# Mutating a nanobody against a Streptomycetaceae ATP-binding protein

The target is an ATP-binding protein from Streptomycetaceae, or possibly one domain of it: MTVEPAGGPPGTGEELLLRRRFAGVDIPRLRVLVESCAALSGLPEARRGDFVVAMDAVAGNVVQHAGGAGLLVLARTAEELRCRVTDRGPGFTEDVIPDLAPGLNGACRGRGLWLTRLITDRLAVTRGPDGTTVTFAMTLR

The starting binder is a nanobody (VHH): EVQLVESGGGLVQTGDSLRLSCAASGSTDGILVTAWFRQAPGKQRELVARVTRGGSIRYADFAKVRFTISRDTAKQTVYLQMSSLRPEDTAVYYCAVFTRSRAYWGQGTQVTVSS

The two are predicted to dock like this:
């Protein structure tokens, strides 16, 4: 797991907080690092917990379903804290924002993204030739 | 292993208030999110409000001013207080809980708002 210095260039109005390549063994450390960055960004405890649950769900999806390894980027604008998780393997092809599970009193499908949609303020999935990026965010107000 | 029972629905007039209740029983330790959804005839099921295990609350835009979600952990019950009801709020209201891998849904309670 590689740590890079914070304070990347301001060209997009976005400040880089954390950039980490990861596999399944790295996820417990990612929880700690992401929670710390969320705290420093001013998220209260309950919202930090939700953000970490979202990170855990998205990163876990990569480990279980999309090649076992990924890249996590945590960044901040004036308005929101953003987490992007990019699949480094062959990826999966989910072109749309996931909806909630299909039926009453049953298991949900959607590879963890439905939970992320419920607990964060914004979710986007972007597919490209190099893999899939899931972005989720919380407002900083 | 989680059972949900909604109650509190009914027929009311525009401007009235209702309080919906959702009582949870069974194995509740893995619940991360408790939520209210609604489904009007011919429409897709939509989120009304949700509360996370850590207490974070979010509302859909239409509910933001008029509805309040709350939780009584001692009773394992989640409430939806609905105020200033309008005919467009007519729907079946469902309680749902979400673990990392499963959703559990109640059977729904009908809310009908007449002119």

Residues are numbered sequentially along each chain, without an antibody numbering scheme. All structures and binding effects described here are computed, and none has been measured.

The site is largely helical. One stretch of the target presents A46, R47, G49, D50, V53, D56 and A57, and another presents the hydrophobic W114, L115, L118 and I119. The target's P102 to C108 loop lies alongside.

In the starting nanobody's CDR2, T52 and S56 hydrogen-bond to target D50, while R50 and R58 bond to the target backbone around L118. In CDR3, F98 rests on target W114 and L118, and R100 forms a salt bridge with target D56. CDR1 residue L32 meets target V53, and framework residues L47 and W105 meet target L118 and L104, respectively. Each mutant is compared with the baseline, the best design up to that point.

1. The mutant R50L, T52S, F98S, S101T ranks worse than the starting design. Leucine at 50 lies against target L118 but cannot make arginine's hydrogen bonds to the backbone. S52 still bonds to target D50 but no longer packs against it or I119, and S98 keeps target W114 while losing L118. T101 has no lasting contact, and the nanobody shifts. Lost packing and hydrogen bonds plausibly explain the result, though no single mutation can be blamed.

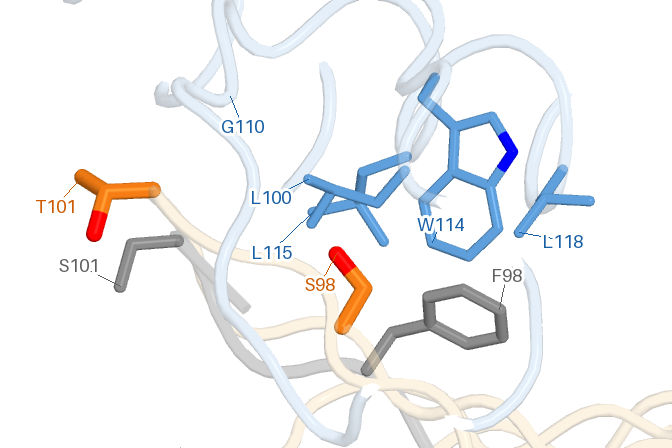
F98S and S101T near target W114, L115 and L118, with old side chains in gray, new ones in orange and target residues in blue. These views use one predicted model apiece and draw its polar contacts as dashes; a bond that most other predictions lack is treated as absent in the text.

2. T52S alone ranks far worse. In CDR2, threonine both hydrogen-bonds to target D50 and packs against D50 and I119. Serine keeps the hydroxyl but lacks the methyl group, and the model finds no reliable placement for the nanobody. The methyl may fill a small space and orient the hydroxyl, although the milder result of mutant 1 suggests that its importance depends on context.

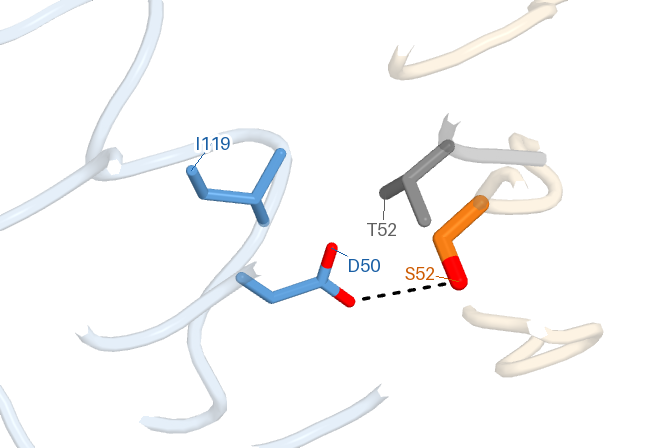
T52S with target D50 and I119.

3. Combining S56T, R100F, S101T and R102N reduces predicted binding. T56 only grazes target D50, where serine made a hydrogen bond. F100 exchanges the salt bridge with target D56 for packing on A57, while positions 101 and 102 make little contact before or after. The nanobody moves, gaining some contacts but losing the packing of its T52 on target D50 and its L47 on target L118. The changes are too entangled to assign a cause.

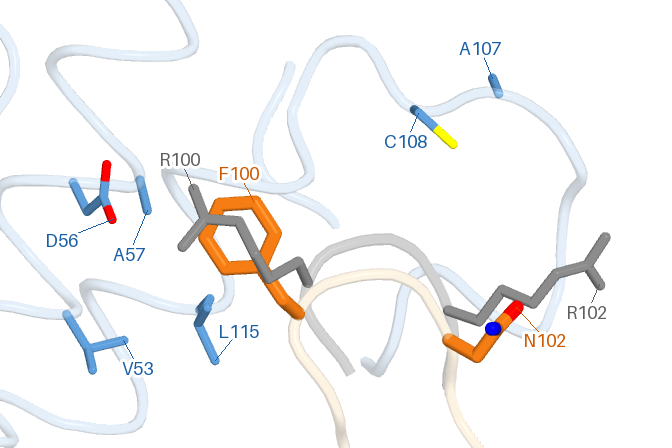
R100F and R102N with target V53, D56, A57, A107, C108 and L115.

4. With G54F, predicted affinity is much higher. Glycine at this CDR2 position hardly reaches target A46, whereas phenylalanine lies across A46, G49, D50 and V53. Small residues such as alanine and glycine leave a shallow patch on a helix, and a flat ring can cover it. Burying this surface is the likely source of the gain. G54F joins the baseline.

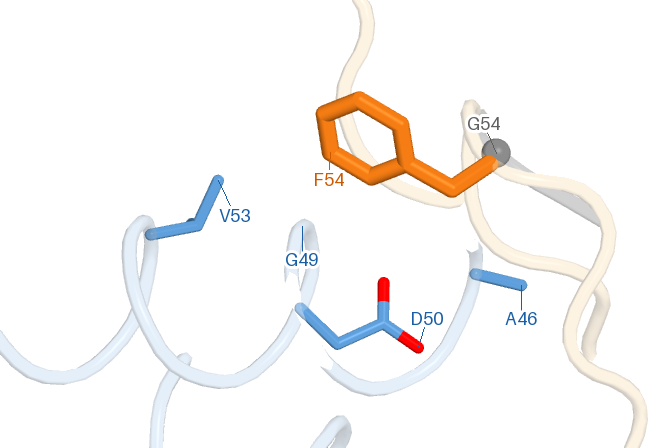
G54F with target A46, G49, D50 and V53.

5. The mutant L32Y, F54W, T99W, R102V is much less likely to bind, by the model. Tryptophan at 54 covers the same target residues as phenylalanine. In CDR1, Y32 meets target V53, whereas the baseline's leucine rests on L115. W99 finds no consistent partner, and position 102 remains marginal. Three larger side chains may be hard to accommodate, but the contacts do not explain so large a drop.

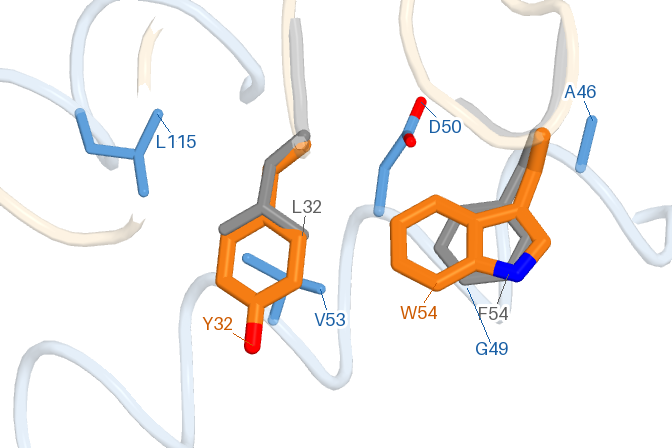
F54W and L32Y with target A46, G49, D50, V53 and L115.

6. Together, T34S, S56T, S101E and R102N are predicted to stabilize the complex. Position 34 in CDR1 has no lasting target contact in either form, and T56 preserves serine's hydrogen bond to target D50. In CDR3, E101 and N102 only brush the target around A107, much as their predecessors do. Nanobody L47 even loses its packing on target L118. The contacts offer no clear reason for the gain, and no one mutation can take the credit. All four are carried into the baseline.

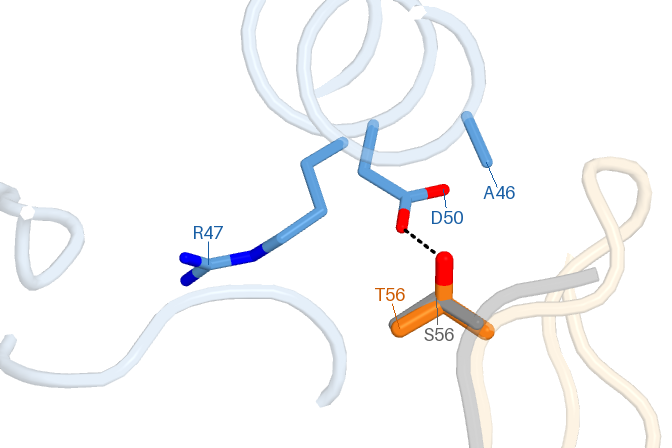
S56T with target A46, R47 and D50.

7. Y104D leaves predicted binding essentially unchanged. This CDR3 tyrosine only skims target N105, and aspartate makes no persistent contact. Elsewhere, nanobody L32, L47 and R50 pick up contacts with target V53, L118 and the I119 backbone, respectively, without a net benefit. Position 104 appears peripheral, and the baseline keeps its tyrosine.

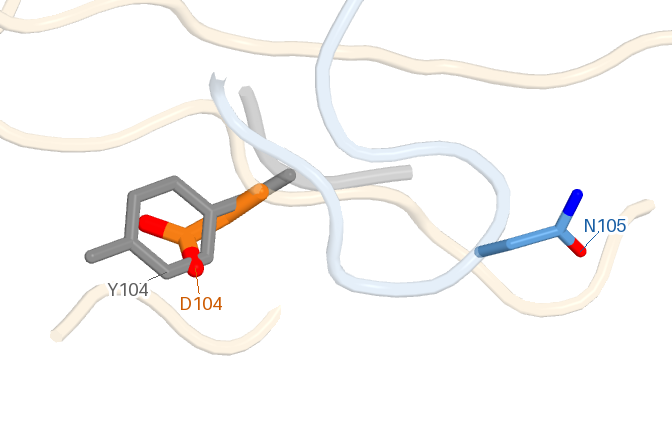
Y104D with target N105.

8. N102Y ranks about level with the baseline. The CDR3 asparagine lightly touches target G106, A107 and W114, and tyrosine settles against nothing. An added ring seems to offer little without a surface to cover. N102 stays.

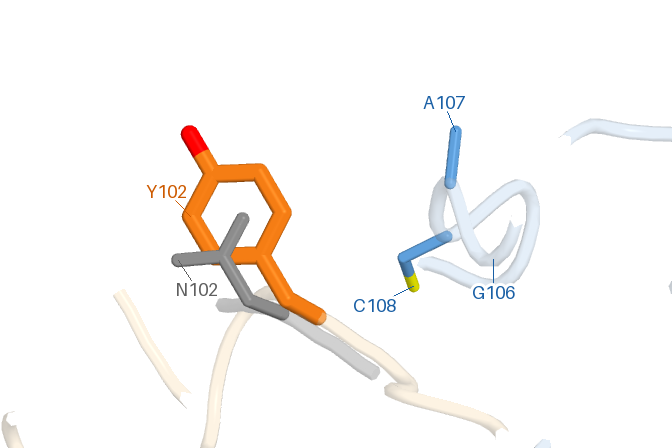
N102Y with target G106, A107 and C108.

9. F54D is predicted to destabilize the complex severely. Aspartate contacts target A46 and R47 but gives up the ring's coverage of G49, D50 and V53. It also brings a negative charge toward target D50, which is probably unfavorable. The losses spread through CDR2: T52 leaves target I119, T56 loses its bond to target D50, and R58 loses its bond to the target L118 backbone. New packing by nanobody V33 and L47 does not compensate.

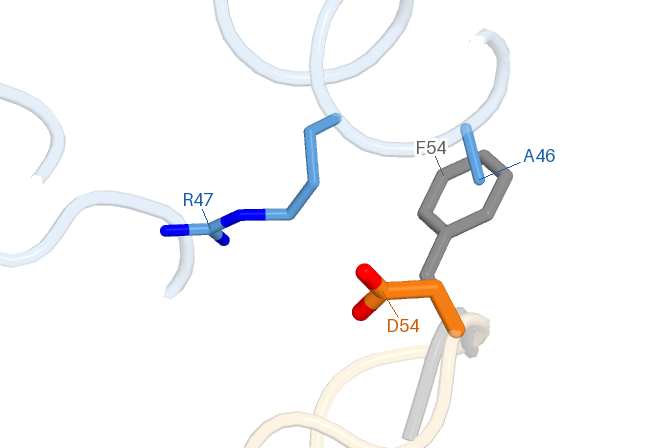
F54D with target A46 and R47, with the old binder overlaid on the new pose.

10. R100Y makes little difference to predicted affinity. In CDR3, arginine forms a salt bridge with target D56, bonds to its backbone and packs on A57, but it also sits near the positive target R31. Tyrosine hydrogen-bonds to D56 and spreads over target V53, D56, A57 and L115. Broader packing and relief from charge repulsion may offset the lost salt bridge. The baseline retains R100.

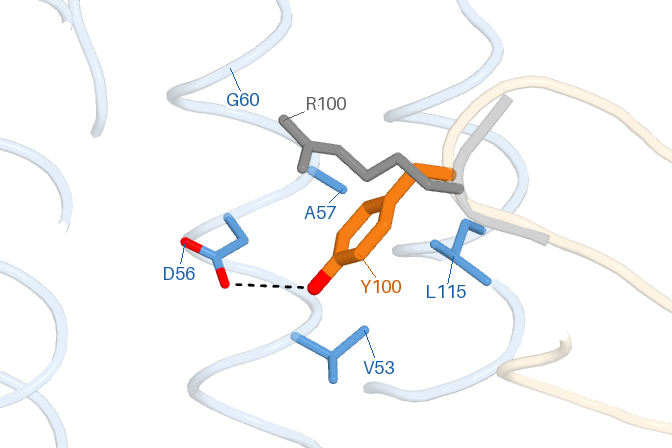
R100Y with target V53, D56, A57, G60 and L115.

11. T52I sharply reduces predicted binding. The model cannot place this mutant with confidence, so there are no new contacts to interpret. Isoleucine is branched like threonine, but it is larger and has no hydroxyl to offer target D50. Together with T52S, this suggests that the spot between target D50 and I119 needs both a hydrogen-bond donor and a close nonpolar fit.

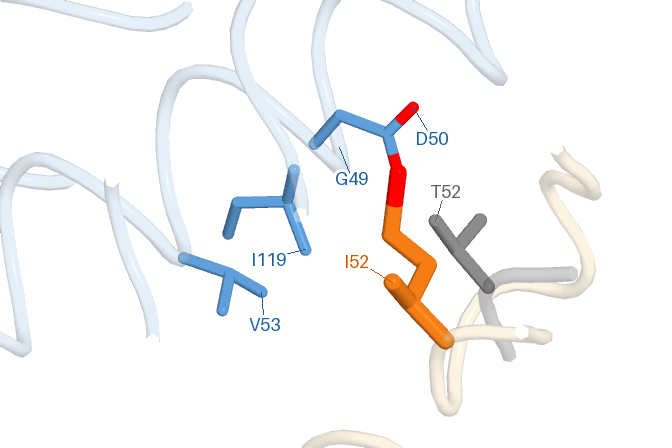
T52I with target G49, D50, V53 and I119.

12. By the model, F98I is about as likely to bind as the baseline. Phenylalanine packs against target W114 and L118, and isoleucine against W114 and L115. Nanobody V33 and L47 take up contact with target L118, while L32 moves from target L115 to V53. This hydrophobic patch apparently can be covered in more than one way, and it does not demand a ring at 98. F98 is kept.

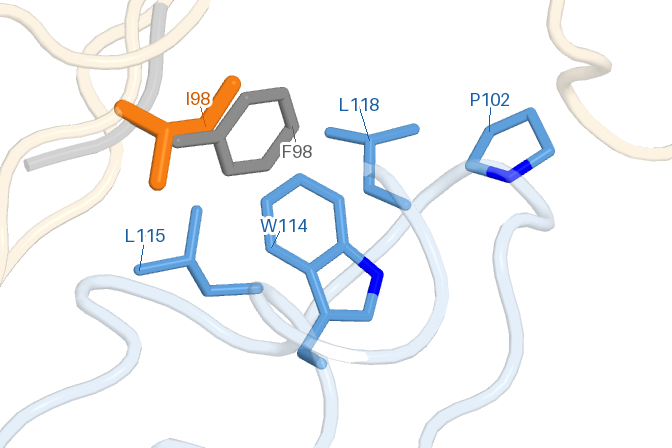
F98I with target P102, W114, L115 and L118.

13. Predicted affinity is lower with R100P. Proline makes no sustained target contact, so the interactions with target D56 and A57 disappear, and it may also constrain the CDR3 backbone. Extra packing on target L118 by nanobody V33, L47 and R50 does not make up the difference. Comparison with R100Y suggests that position 100 can do without its charge if the replacement still engages the helix around target D56.

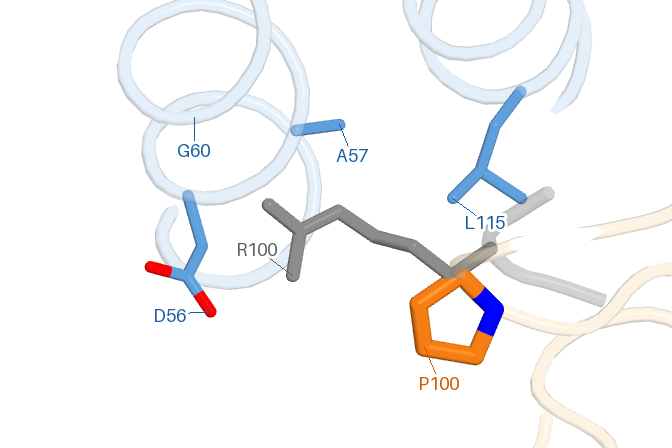
R100P with target D56, A57, G60 and L115.

14. The combination F54Y, T56D, F98Q, N102D ranks far below the baseline. Y54 keeps most of the ring's contacts but loses target V53. Nanobody D56 gains a salt bridge with target R47, yet puts a negative charge beside target D50, where threonine made a hydrogen bond. Q98 bonds to target W114 and touches L115 but leaves L118, and D102 pairs with target R109. The nanobody shifts, and its R100 comes off target A57. The new salt bridges seem unable to outweigh the repulsion and lost packing, though the individual effects cannot be separated.

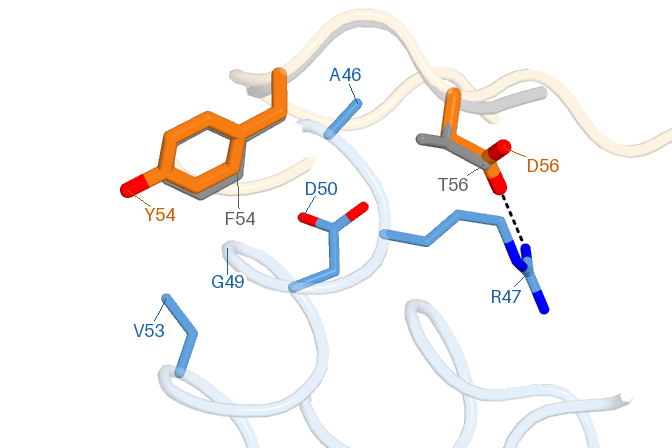
F54Y and T56D with target A46, R47, G49, D50 and V53.

15. Predicted binding holds roughly steady with F54H. Histidine still lies on target A46 and G49, and it replaces packing on D50 and V53 with a hydrogen bond to D50. Nanobody R100 and W105 lose their packing on target A57 and P102, respectively. A smaller, polar ring can apparently serve here, perhaps because its hydrogen bond compensates for covering less surface. The baseline keeps F54.

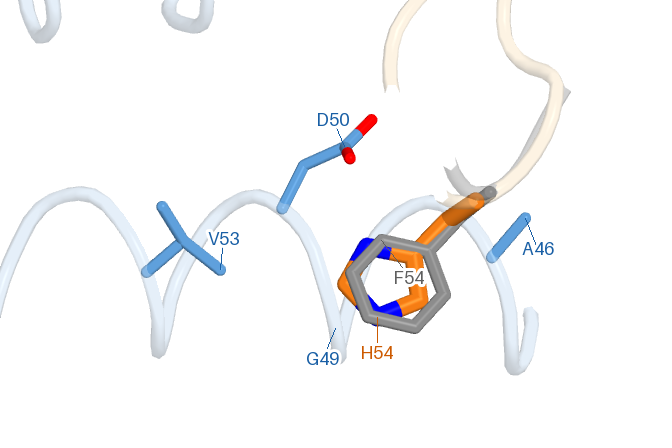
F54H with target A46, G49, D50 and V53.

16. The mutant F54I, F98D, R100L, Y104K ranks much worse. No dependable pose emerges, so any explanation rests on the old contacts. The mutations remove the ring over target G49, put a charge at the position facing target W114 and L118, and eliminate the salt bridge to target D56. They also alter the peripheral position 104. Disturbing three contact regions at once is probably too much, but their separate costs are unknown.

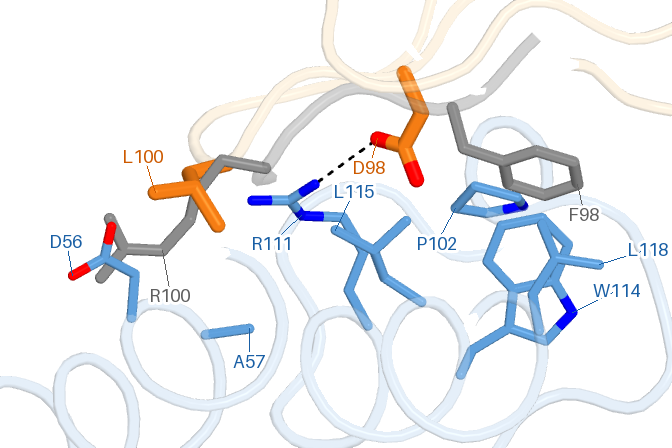
R100L and F98D with target D56, A57, P102, R111, W114, L115 and L118.

17. With L32M, T52N, F54L and F98Y, predicted affinity falls steeply. M32 extends beyond target L115 to V53, D56 and A57, and Y98 adds target L115 to W114 and L118. However, N52 keeps the bond to target D50 while trading packing on D50 and I119 for V53, and L54 covers only target G49 and V53. As the nanobody shifts, its R50 gains a salt bridge with target D50 and some packing. R50 and R58 both lose their bonds to the target L118 backbone, and T56 loses its bond to target D50. The rearranged CDR2 may cost more than the added contacts return.

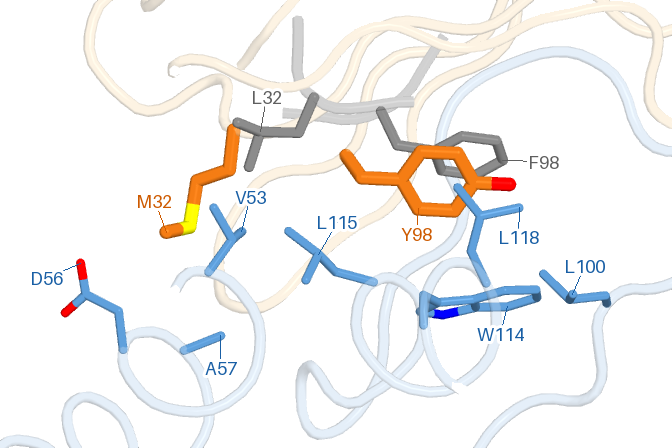
F98Y and L32M with target V53, D56, A57, L100, W114, L115 and L118.

The best design overall is mutant 6, which carries T34S, G54F, S56T, S101E and R102N: EVQLVESGGGLVQTGDSLRLSCAASGSTDGILVSAWFRQAPGKQRELVARVTRFGTIRYADFAKVRFTISRDTAKQTVYLQMSSLRPEDTAVYYCAVFTRENAYWGQGTQVTVSS

It ranks far better than the starting nanobody, and its interface is predicted with confidence.

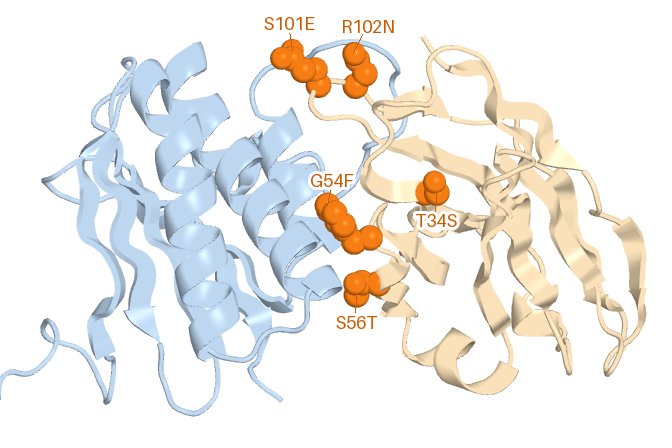
The final complex, with the target in pale blue, the nanobody in pale orange and side chains that differ from the start as orange spheres.

For this target, the predictions favor an interface built around CDR2. Nanobody position 54 does best with a flat ring over target A46, G49, D50 and V53, either phenylalanine or the comparable histidine. Tryptophan and tyrosine appear only in combinations, so their own effects remain unresolved. Position 52 favors threonine, which bonds to target D50 while packing against I119. A hydroxyl at 56 supplies another bond to target D50. Arginines at 50 and 58 hold the target backbone around L118, with R58 also pairing with target D121, though neither is tested alone.

In CDR3, the predictions favor a hydrophobic residue at 98, phenylalanine or isoleucine, against target W114 and its neighboring leucines. Position 100 suits arginine or tyrosine, each of which engages target D56 and A57. Nanobody L32 and V33 on target L115, and W105 on the target loop at P102, complete the interface, while positions 102 and 104 tolerate the single substitutions tried.

The predictions argue against serine or isoleucine at 52, proline at 100, and acidic side chains near target D50, most clearly at 54. They also disfavor combinations that gain contacts elsewhere while disrupting the fit of CDR2.